# Minibinder interface with the toxin CcdB

The target was the toxin CcdB from Burkholderiales.

Target sequence: MARFDVYSTPIADERRHTPFWLDVQANHLQPLTTRVILPLRRTSSRQQVTQRLNPEFEIEGTRVFADTANIATYPIALLRRPVASLKHERLAIDDALDFLFAGY

Starting binder sequence: NSGLSDEEEDRRLLRRLARKSKKAAKKFTKDRLQFLEDWVERKGPGAALTASELKREYTAFAKKNGLKPINQVQAAVLLRMYLVKEAMAQ

Folding the sequences together gives this model.
């Protein structure tokens, strides 16, 4: 498992609106029992997308956005095989995480 | 990307996050910072920590104690600050 790996959301009740989880844990820092997760929510859920805080991506043909203000940690036991990677979107994701700090 | 090794990128990321986390911490009152520390301790090692749960629990605490609640962004910042602090304690 690595930073920017994308997982199918393991919590069934949440999948309809939040199909994926994005791992944003820094690599090489800690082999922890938890990972830092940003929910990836469907843009069709009609949430206003602030491009800088909530960057948009396409995963398995689905348009999603990073719900950065809902940052969380979860046990690694919930994470299975990743379905995609957003490593190529690193700059937008890191900027959103930095902007979170600035937006307060 | 930048051509830096993964270790160099992680080190640069942590320095940036540490500066932002320290700046953000100055914007929070002592009661919010103390609540965060106590909440994480109550959750225990390896527990899921979510910004939404932190917001919900602090809101209940604030109402009981006559304090101002926090919004979702403030809860996310508080949690992120803790996670940066944990990453740097290595």
């Amino acid at each position: 498992m690595a930073r920017f790996d994308v997982y199918s959301t393991p919590i069934a009740d949440e999948r309809r609106h939040t199909p994926f989880w994005l791992d944003v844990q820094a690599n090489h820092l800690q082999p922890l029992t938890t990972r830092v997760i940003l929910p990836l929510r469907r843009t069709s859920s009609r949430q206003q997308v602030t491009q800088r805080l909530n960057p948009e991506f396409e995963i398995e043909g689905t348009r999603v956005f990073a719900d950065t203000a809902n940052i969380a940690t979860y046990p690694i036991a919930l994470l299975r095989r990743p379905v995609a990677s957003l490593k190529h979107e690193r700059l937008a994701i890191d900027d959103a995480l930095d902007f979170l700090f600035a937006g307060y | 990307n930048s051509g830096l090794s993964d270790e160099e990128e992680d080190r640069r990321l942590l320095r940036r996050l540490a500066r932002k986390s320290k700046k953000a911490a100055k914007k929070f009152t002592k009661d919010r910072l103390q609540f965060l520390e106590d909440w994480v301790e109550r959750k225990g090692p390896g527990a899921a920590l979510t910004a939404s749960e932190l917001k919900r629990e602090y809101t209940a605490f604030a109402k009981k104690n006559g304090l101002k609640p926090i919004n979702q962004v403030q809860a996310a910042v508080l949690l992120r600050m803790y996670l940066v602090k944990e990453a740097m304690a290595q």

All structures and effects on binding were computational judgements of a modelled interface, not measurements.

## Binder loops and outer positions

The first mutant, A48→S, altered a binder loop residue that rested against the target's Y74. It was predicted to be tolerated. Serine kept the contact, suggesting room for a small polar group beside the ring. With no gain, the mutation was dropped and the starting design remained the running best.

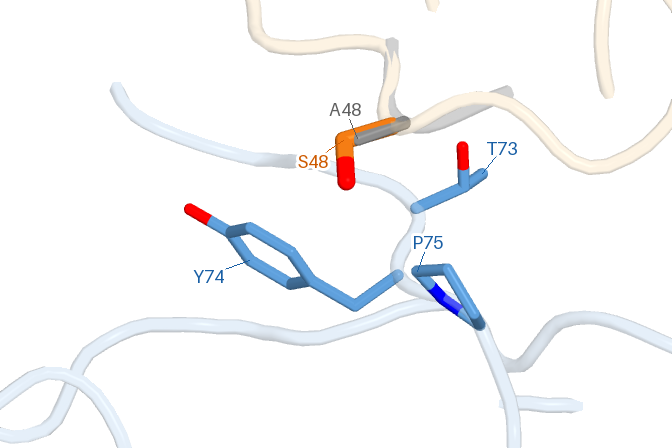
A48→S near the target's T73, Y74 and P75, with the old side chain gray, the new one orange and target residues blue. Throughout, dashed lines are the polar contacts of just the one model drawn; a bond that most other predictions lack is treated as absent in the text.

N1→S/T59→N changed the binder's first residue and a position in helix 3, neither in steady contact with CcdB. The modelled interaction stayed about level. Neither replacement engaged the target, which probably explained the indifference, and the pair was not kept.

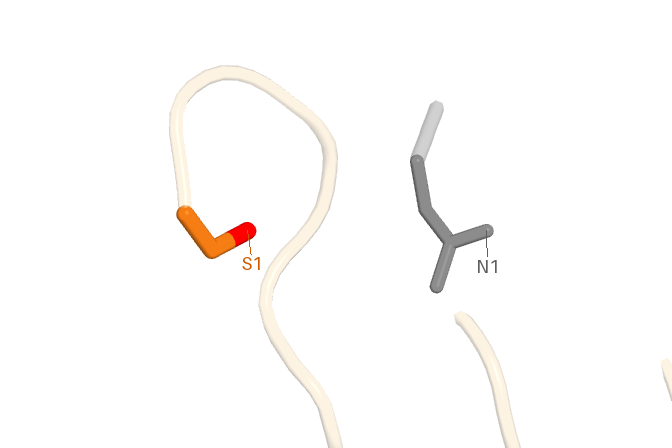
N1→S, with the old binder laid onto the new pose and no target residue near enough to draw.

R32→K exchanged one positive side chain for another in helix 2, where the arginine had no lasting hold on the target. This mutant came out even in the prediction and was set aside. Lysine preserved the charge and likewise formed no stable contact.

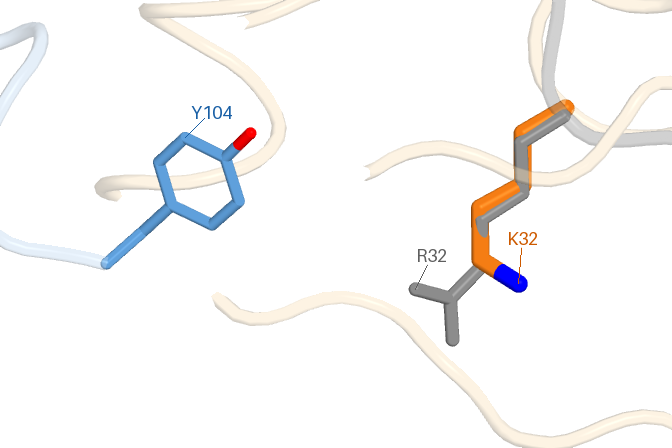
R32→K, shown with the target's Y104.

A87→L enlarged a helix 4 residue that had no regular partner on CcdB. Predicted binding hardly changed. Leucine did reach the target's L29, Q30 and P31, but covering this loop apparently added little, and the alanine stayed.

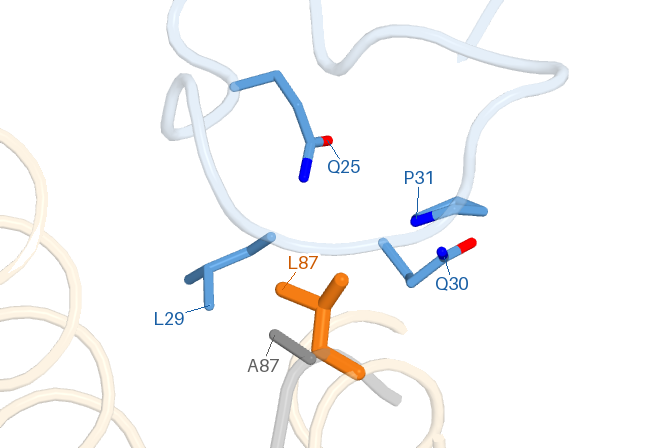
A87→L beside the target's Q25, L29, Q30 and P31.

## The surfaces around the target's I71, F101 and L29

In L17→M/A51→L, the helix 1 leucine had lain against the target's F101. The alanine, in helix 3, had touched the target's N70 and shared a backbone hydrogen bond with I71. The pair was predicted to be severely damaging and was rejected. No reliable placement of the binder emerged, so new contacts could not be read. A leucine may have crowded a spot where the backbones needed to meet, or flexible methionine may have fitted F101 less well.

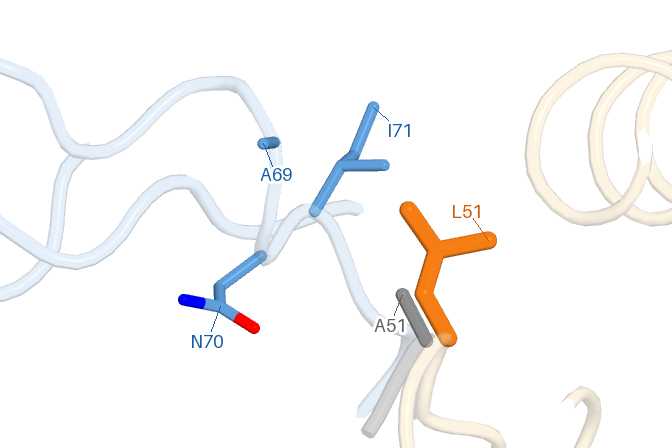
A51→L with the target's A69, N70 and I71.

F28→M/L79→A replaced a loop phenylalanine that leaned on the target's Y104 and a helix 4 leucine that met the target's I71. This mutant fell far behind in the prediction and was discarded. Again the model could not settle on a bound arrangement. Losing an aromatic ring and most of an aliphatic side chain might have loosened the interface or the binder's own core, though the blame could not be divided.

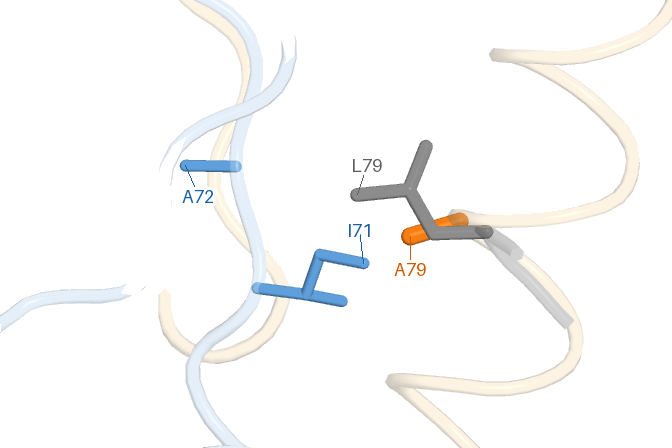
L79→A near the target's I71 and A72.

N1→G removed the side chain from the binder's first residue, which had made no steady target contact. The prediction was essentially unchanged. Glycine found no partner either, as expected of a free chain end, and was not adopted.

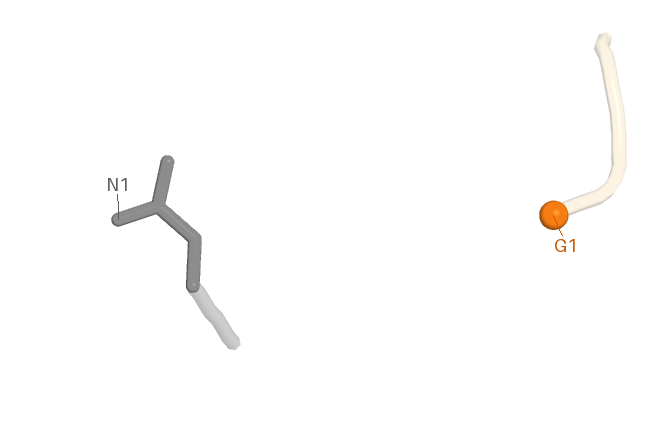
N1→G, with the old binder overlaid on the new pose and no target residue within drawing range.

At the other end of the binder, Q90→H replaced a glutamine that only grazed the target's L29 and Q30. It was predicted to be tolerated, without earning a place in the running best. Histidine made no persistent contact, while the binder's A87 came to rest on L29. The glutamine's light touch had probably contributed little.

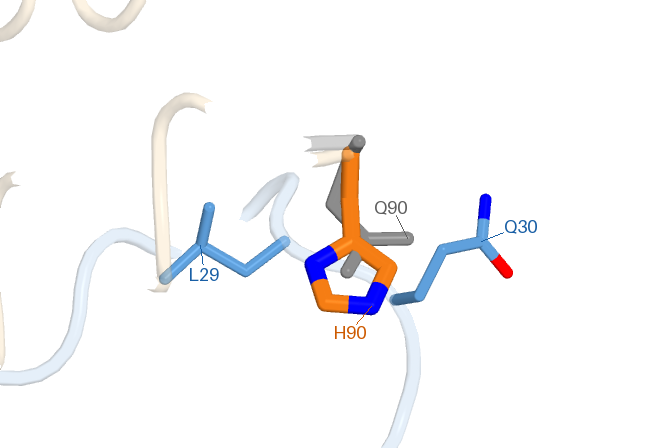
Q90→H beside the target's L29 and Q30.

K20→I/A24→L made helix 1 more hydrophobic. The lysine had lain along the target's D98 and F101, and the alanine had brushed F101 and Y104. The mutant came out level in the prediction and was not retained. L24 settled against both rings, but I20 kept only F101, and the binder's S21 and L79 lost their contacts with F101 and I71, respectively. The gains and losses may have cancelled.

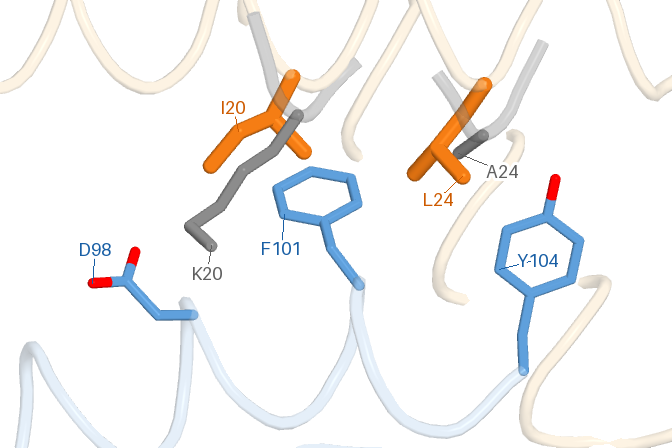
A24→L and K20→I with the target's D98, F101 and Y104.

## The target's R90 and C-terminal stretch

E9→L replaced a helix 1 glutamate that scarcely reached the target's R90. The mutation was predicted to be advantageous, and this mutant became the running best. Leucine packed against R90, and the binder's D6 gained a salt bridge to the same arginine. Arginine has a hydrocarbon stem as well as a charged tip, so leucine plausibly supported the stem while a better placed acid paired with the charge.

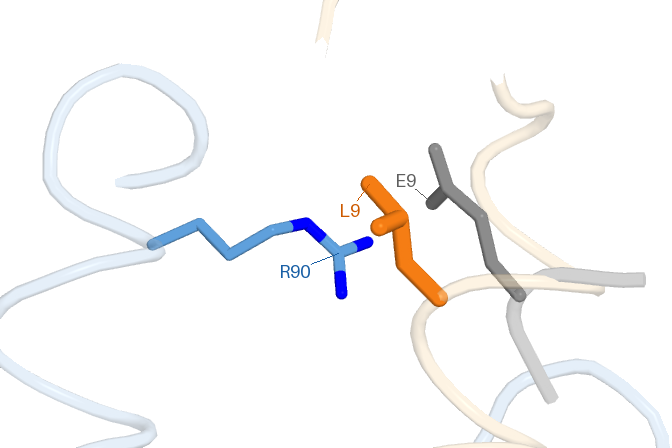
E9→L next to the target's R90.

F28→N put a small polar amide in place of the loop ring that contacted the target's Y104. The modelled interaction became much weaker, so F28 was kept. Asparagine did not hold Y104, and the binder shifted. Its A51, S52 and V73 picked up contacts with the target's I71, N70 and L100, respectively, but D6 lost its salt bridges to the target's K87 and R90, and E7 left the target's H28. The phenylalanine therefore seemed to help position the whole binder, a role that would also fit the earlier F28→M/L79→A result.

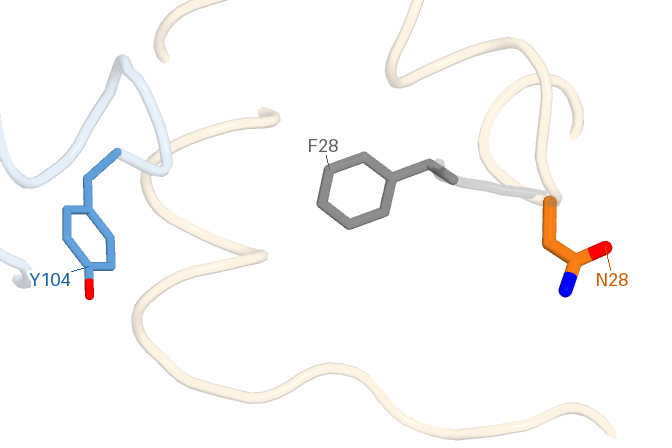
F28→N with the target's Y104.

T59→N/R80→L combined a helix 3 position lacking steady target contact with a helix 4 arginine that lay against the target's F101. The pair came out ahead in the prediction, and both mutations joined L9 in the running best. L80 kept the F101 contact, while N59 stayed out of the interface. The binder's Q90 gained a hydrogen bond to the backbone of the target's Q30, and D10 lost one to that of N27. Leucine probably suited the nonpolar surroundings of F101 better than a charged group did. The earlier neutral mutant containing T59→N supported this reading, although R80→L was never tried alone.

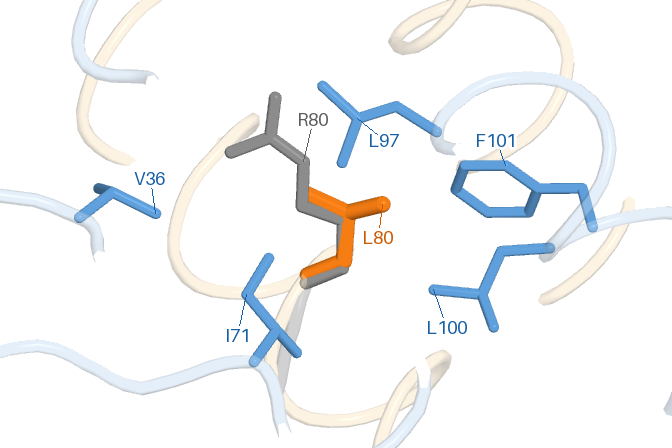
R80→L among the target's V36, I71, L97, L100 and F101.

## The target's strands and the binder's N-terminus

A47→G trimmed a binder loop residue that made only glancing contact with the target's T34 and T73. Predicted binding held steady. Glycine was just as marginally involved, so the methyl group seemed dispensable, but the mutation was not carried forward.

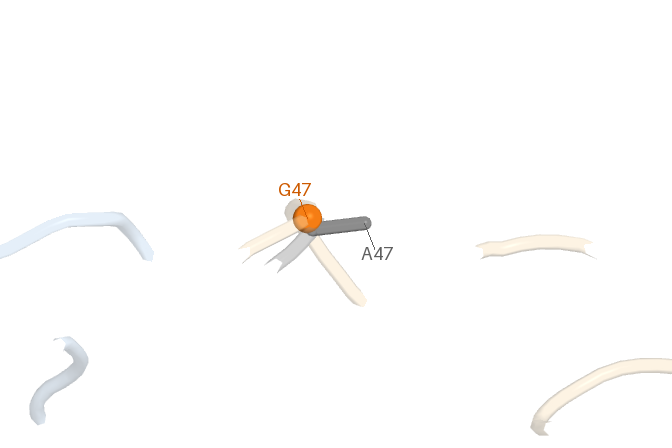
A47→G, with no target residue close enough to be shown.

Q72→K/L83→V altered two helix 4 residues. The glutamine had touched the target's A69 and hydrogen-bonded to its backbone and to N70, while the leucine had covered the target's V36 and T73. The pair was predicted to be tolerated, leaving the running best unchanged. K72 stayed on A69 but traded the hydrogen bonds for a salt bridge to the target's D67, and V83 reached only V36. The binder's L80 gained contact with I71, whereas S52 lost its bond to N70. These exchanges may have roughly balanced.

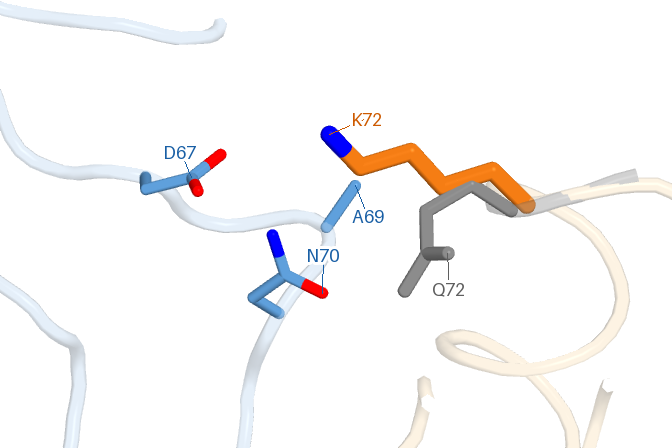
Q72→K near the target's D67, A69 and N70.

N1→L placed a hydrophobic side chain at the binder's tip, where asparagine had no consistent partner. The modelled interaction grew neither stronger nor weaker, and the mutation was dropped. Like serine and glycine, leucine made no stable contact, so this position appeared to matter little.

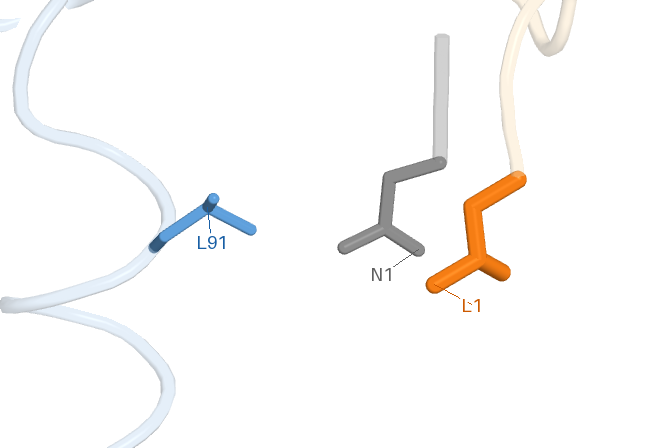
N1→L with the target's L91.

## The binding faces of helices 1 and 4

R11→V/A24→D changed two helix 1 residues. In the running best, the arginine rested on the target's H28 and the alanine on F101 and Y104. This mutant was predicted to be strongly damaging and was rejected. V11 hardly reached H28, and D24 kept only Y104. The binder's K20 lost its salt bridge to the target's D98 and Q90 left L29, although R16 gained packing against D98. A carboxylate beside two aromatic rings was a plausible liability, given that leucine had been accommodated there, but the shorter residue 11 could also have been responsible.

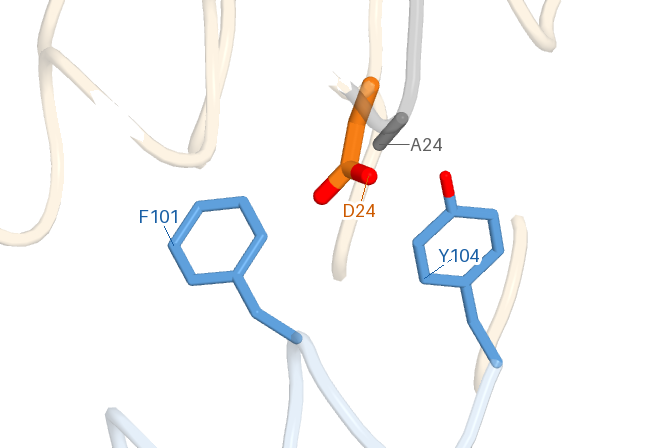
A24→D beside the target's F101 and Y104.

L83→F introduced a ring where helix 4 met the target's V36 and T73. It came out about even in the prediction and was not kept. Phenylalanine extended the contact to the target's I71 and A72. The binder's L80 and M81 gained contacts with I71 and F101, respectively, while L79 lost I71. Together with the valine mutant, this suggested a site that accepted hydrophobic side chains of several sizes without rewarding bulk.

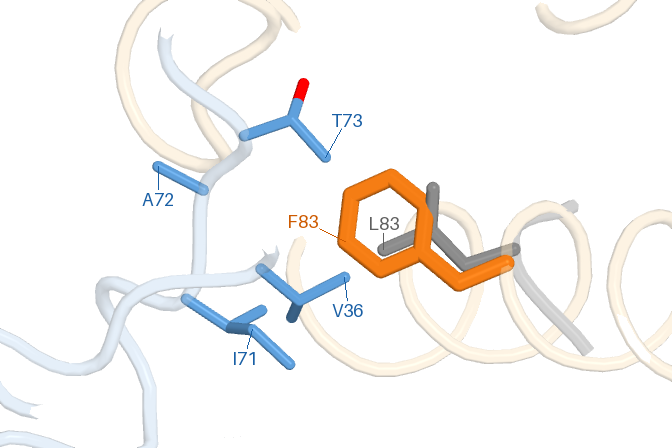
L83→F against the target's V36, I71, A72 and T73.

D6→A/D10→Y removed two acids from helix 1. D6 had formed salt bridges with the target's K87 and R90, plus a backbone hydrogen bond to R90. D10 had paired with the target's R3 and R90 and touched A26. The modelled interaction weakened sharply, and both aspartates were retained. Neither replacement held on to CcdB, and the binder's R11, A87 and Q90 lost contacts with the target's H28, L29 and Q30, respectively. Charge pairing with this basic patch probably anchored the start of the helix, though each acid's share remained unknown.

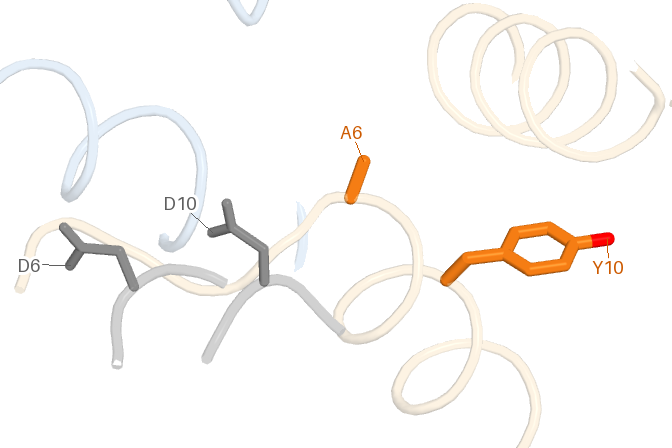
D10→Y and D6→A, with the old binder laid onto the new pose and no target residue near enough to appear.

E7→D/L80→R shortened a helix 1 glutamate that rested on the target's H28 and restored arginine where leucine met the target's F101. The mutant came out behind in the prediction and was discarded. D7 only skimmed the target's N27 and H28. R80 touched I71, L100 and F101, and the binder's R16 gained packing on D98, but Q74 lost the target's Y104. Despite its wider reach, arginine may again have paid for placing a charge among hydrophobic residues, although the shortened residue 7 could also have contributed.

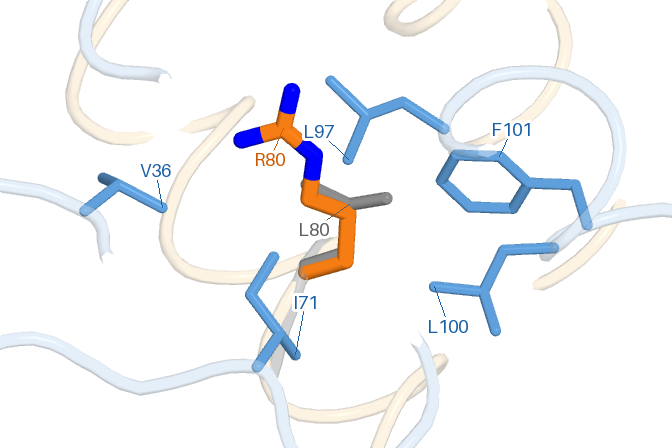
L80→R among the target's V36, I71, L97, L100 and F101.

## What CcdB wants from a binder

The best design overall carried E9→L/T59→N/R80→L. It came out far ahead of the starting design in the prediction, with a confidently modelled interface.

Final binder sequence: NSGLSDEELDRRLLRRLARKSKKAAKKFTKDRLQFLEDWVERKGPGAALTASELKREYNAFAKKNGLKPINQVQAAVLLLMYLVKEAMAQ

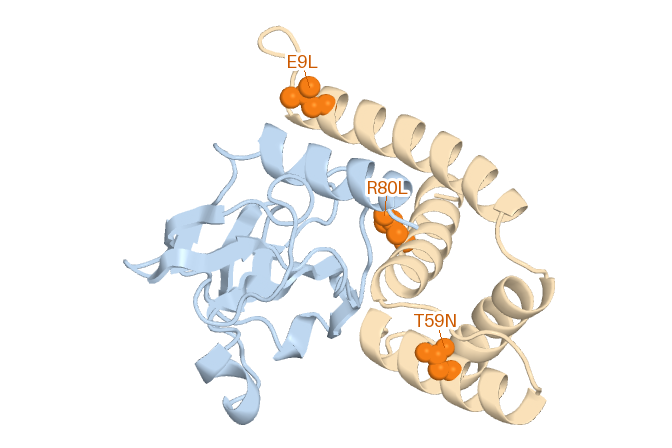
The final complex, with the target pale blue, the binder pale orange and side chains that differ from the start as orange spheres.

The predictions favored a largely nonpolar face against the target's L100, F101 and Y104, supplied by the binder's L17, A24, F28, V77 and L80. Phenylalanine at 28 and leucine at 9, against the target's R90, were the preferences supported by single mutations. Designs also fared better with acids at binder positions 6 and 10, facing the target's R3, K87 and R90. The binder's R16 and K20 paired with the target's D98, and the long side chains of E7 and R11 lay against the target's H28.

The favored designs kept backbone hydrogen bonds from the binder's L49 and A51 to the target's T73 and I71, with a small residue at 51 and hydrophobic support from positions 79 and 83. Most of these preferences rested on paired mutations or modelled contacts alone.

The predictions argued against a small polar residue at binder position 28 and against removing both anchoring aspartates. More tentatively, they disfavored charge at 24 or 80 and bulk at 51. Extra contact at 83 or 87 brought no predicted benefit, nor did the changes tried at the chain ends.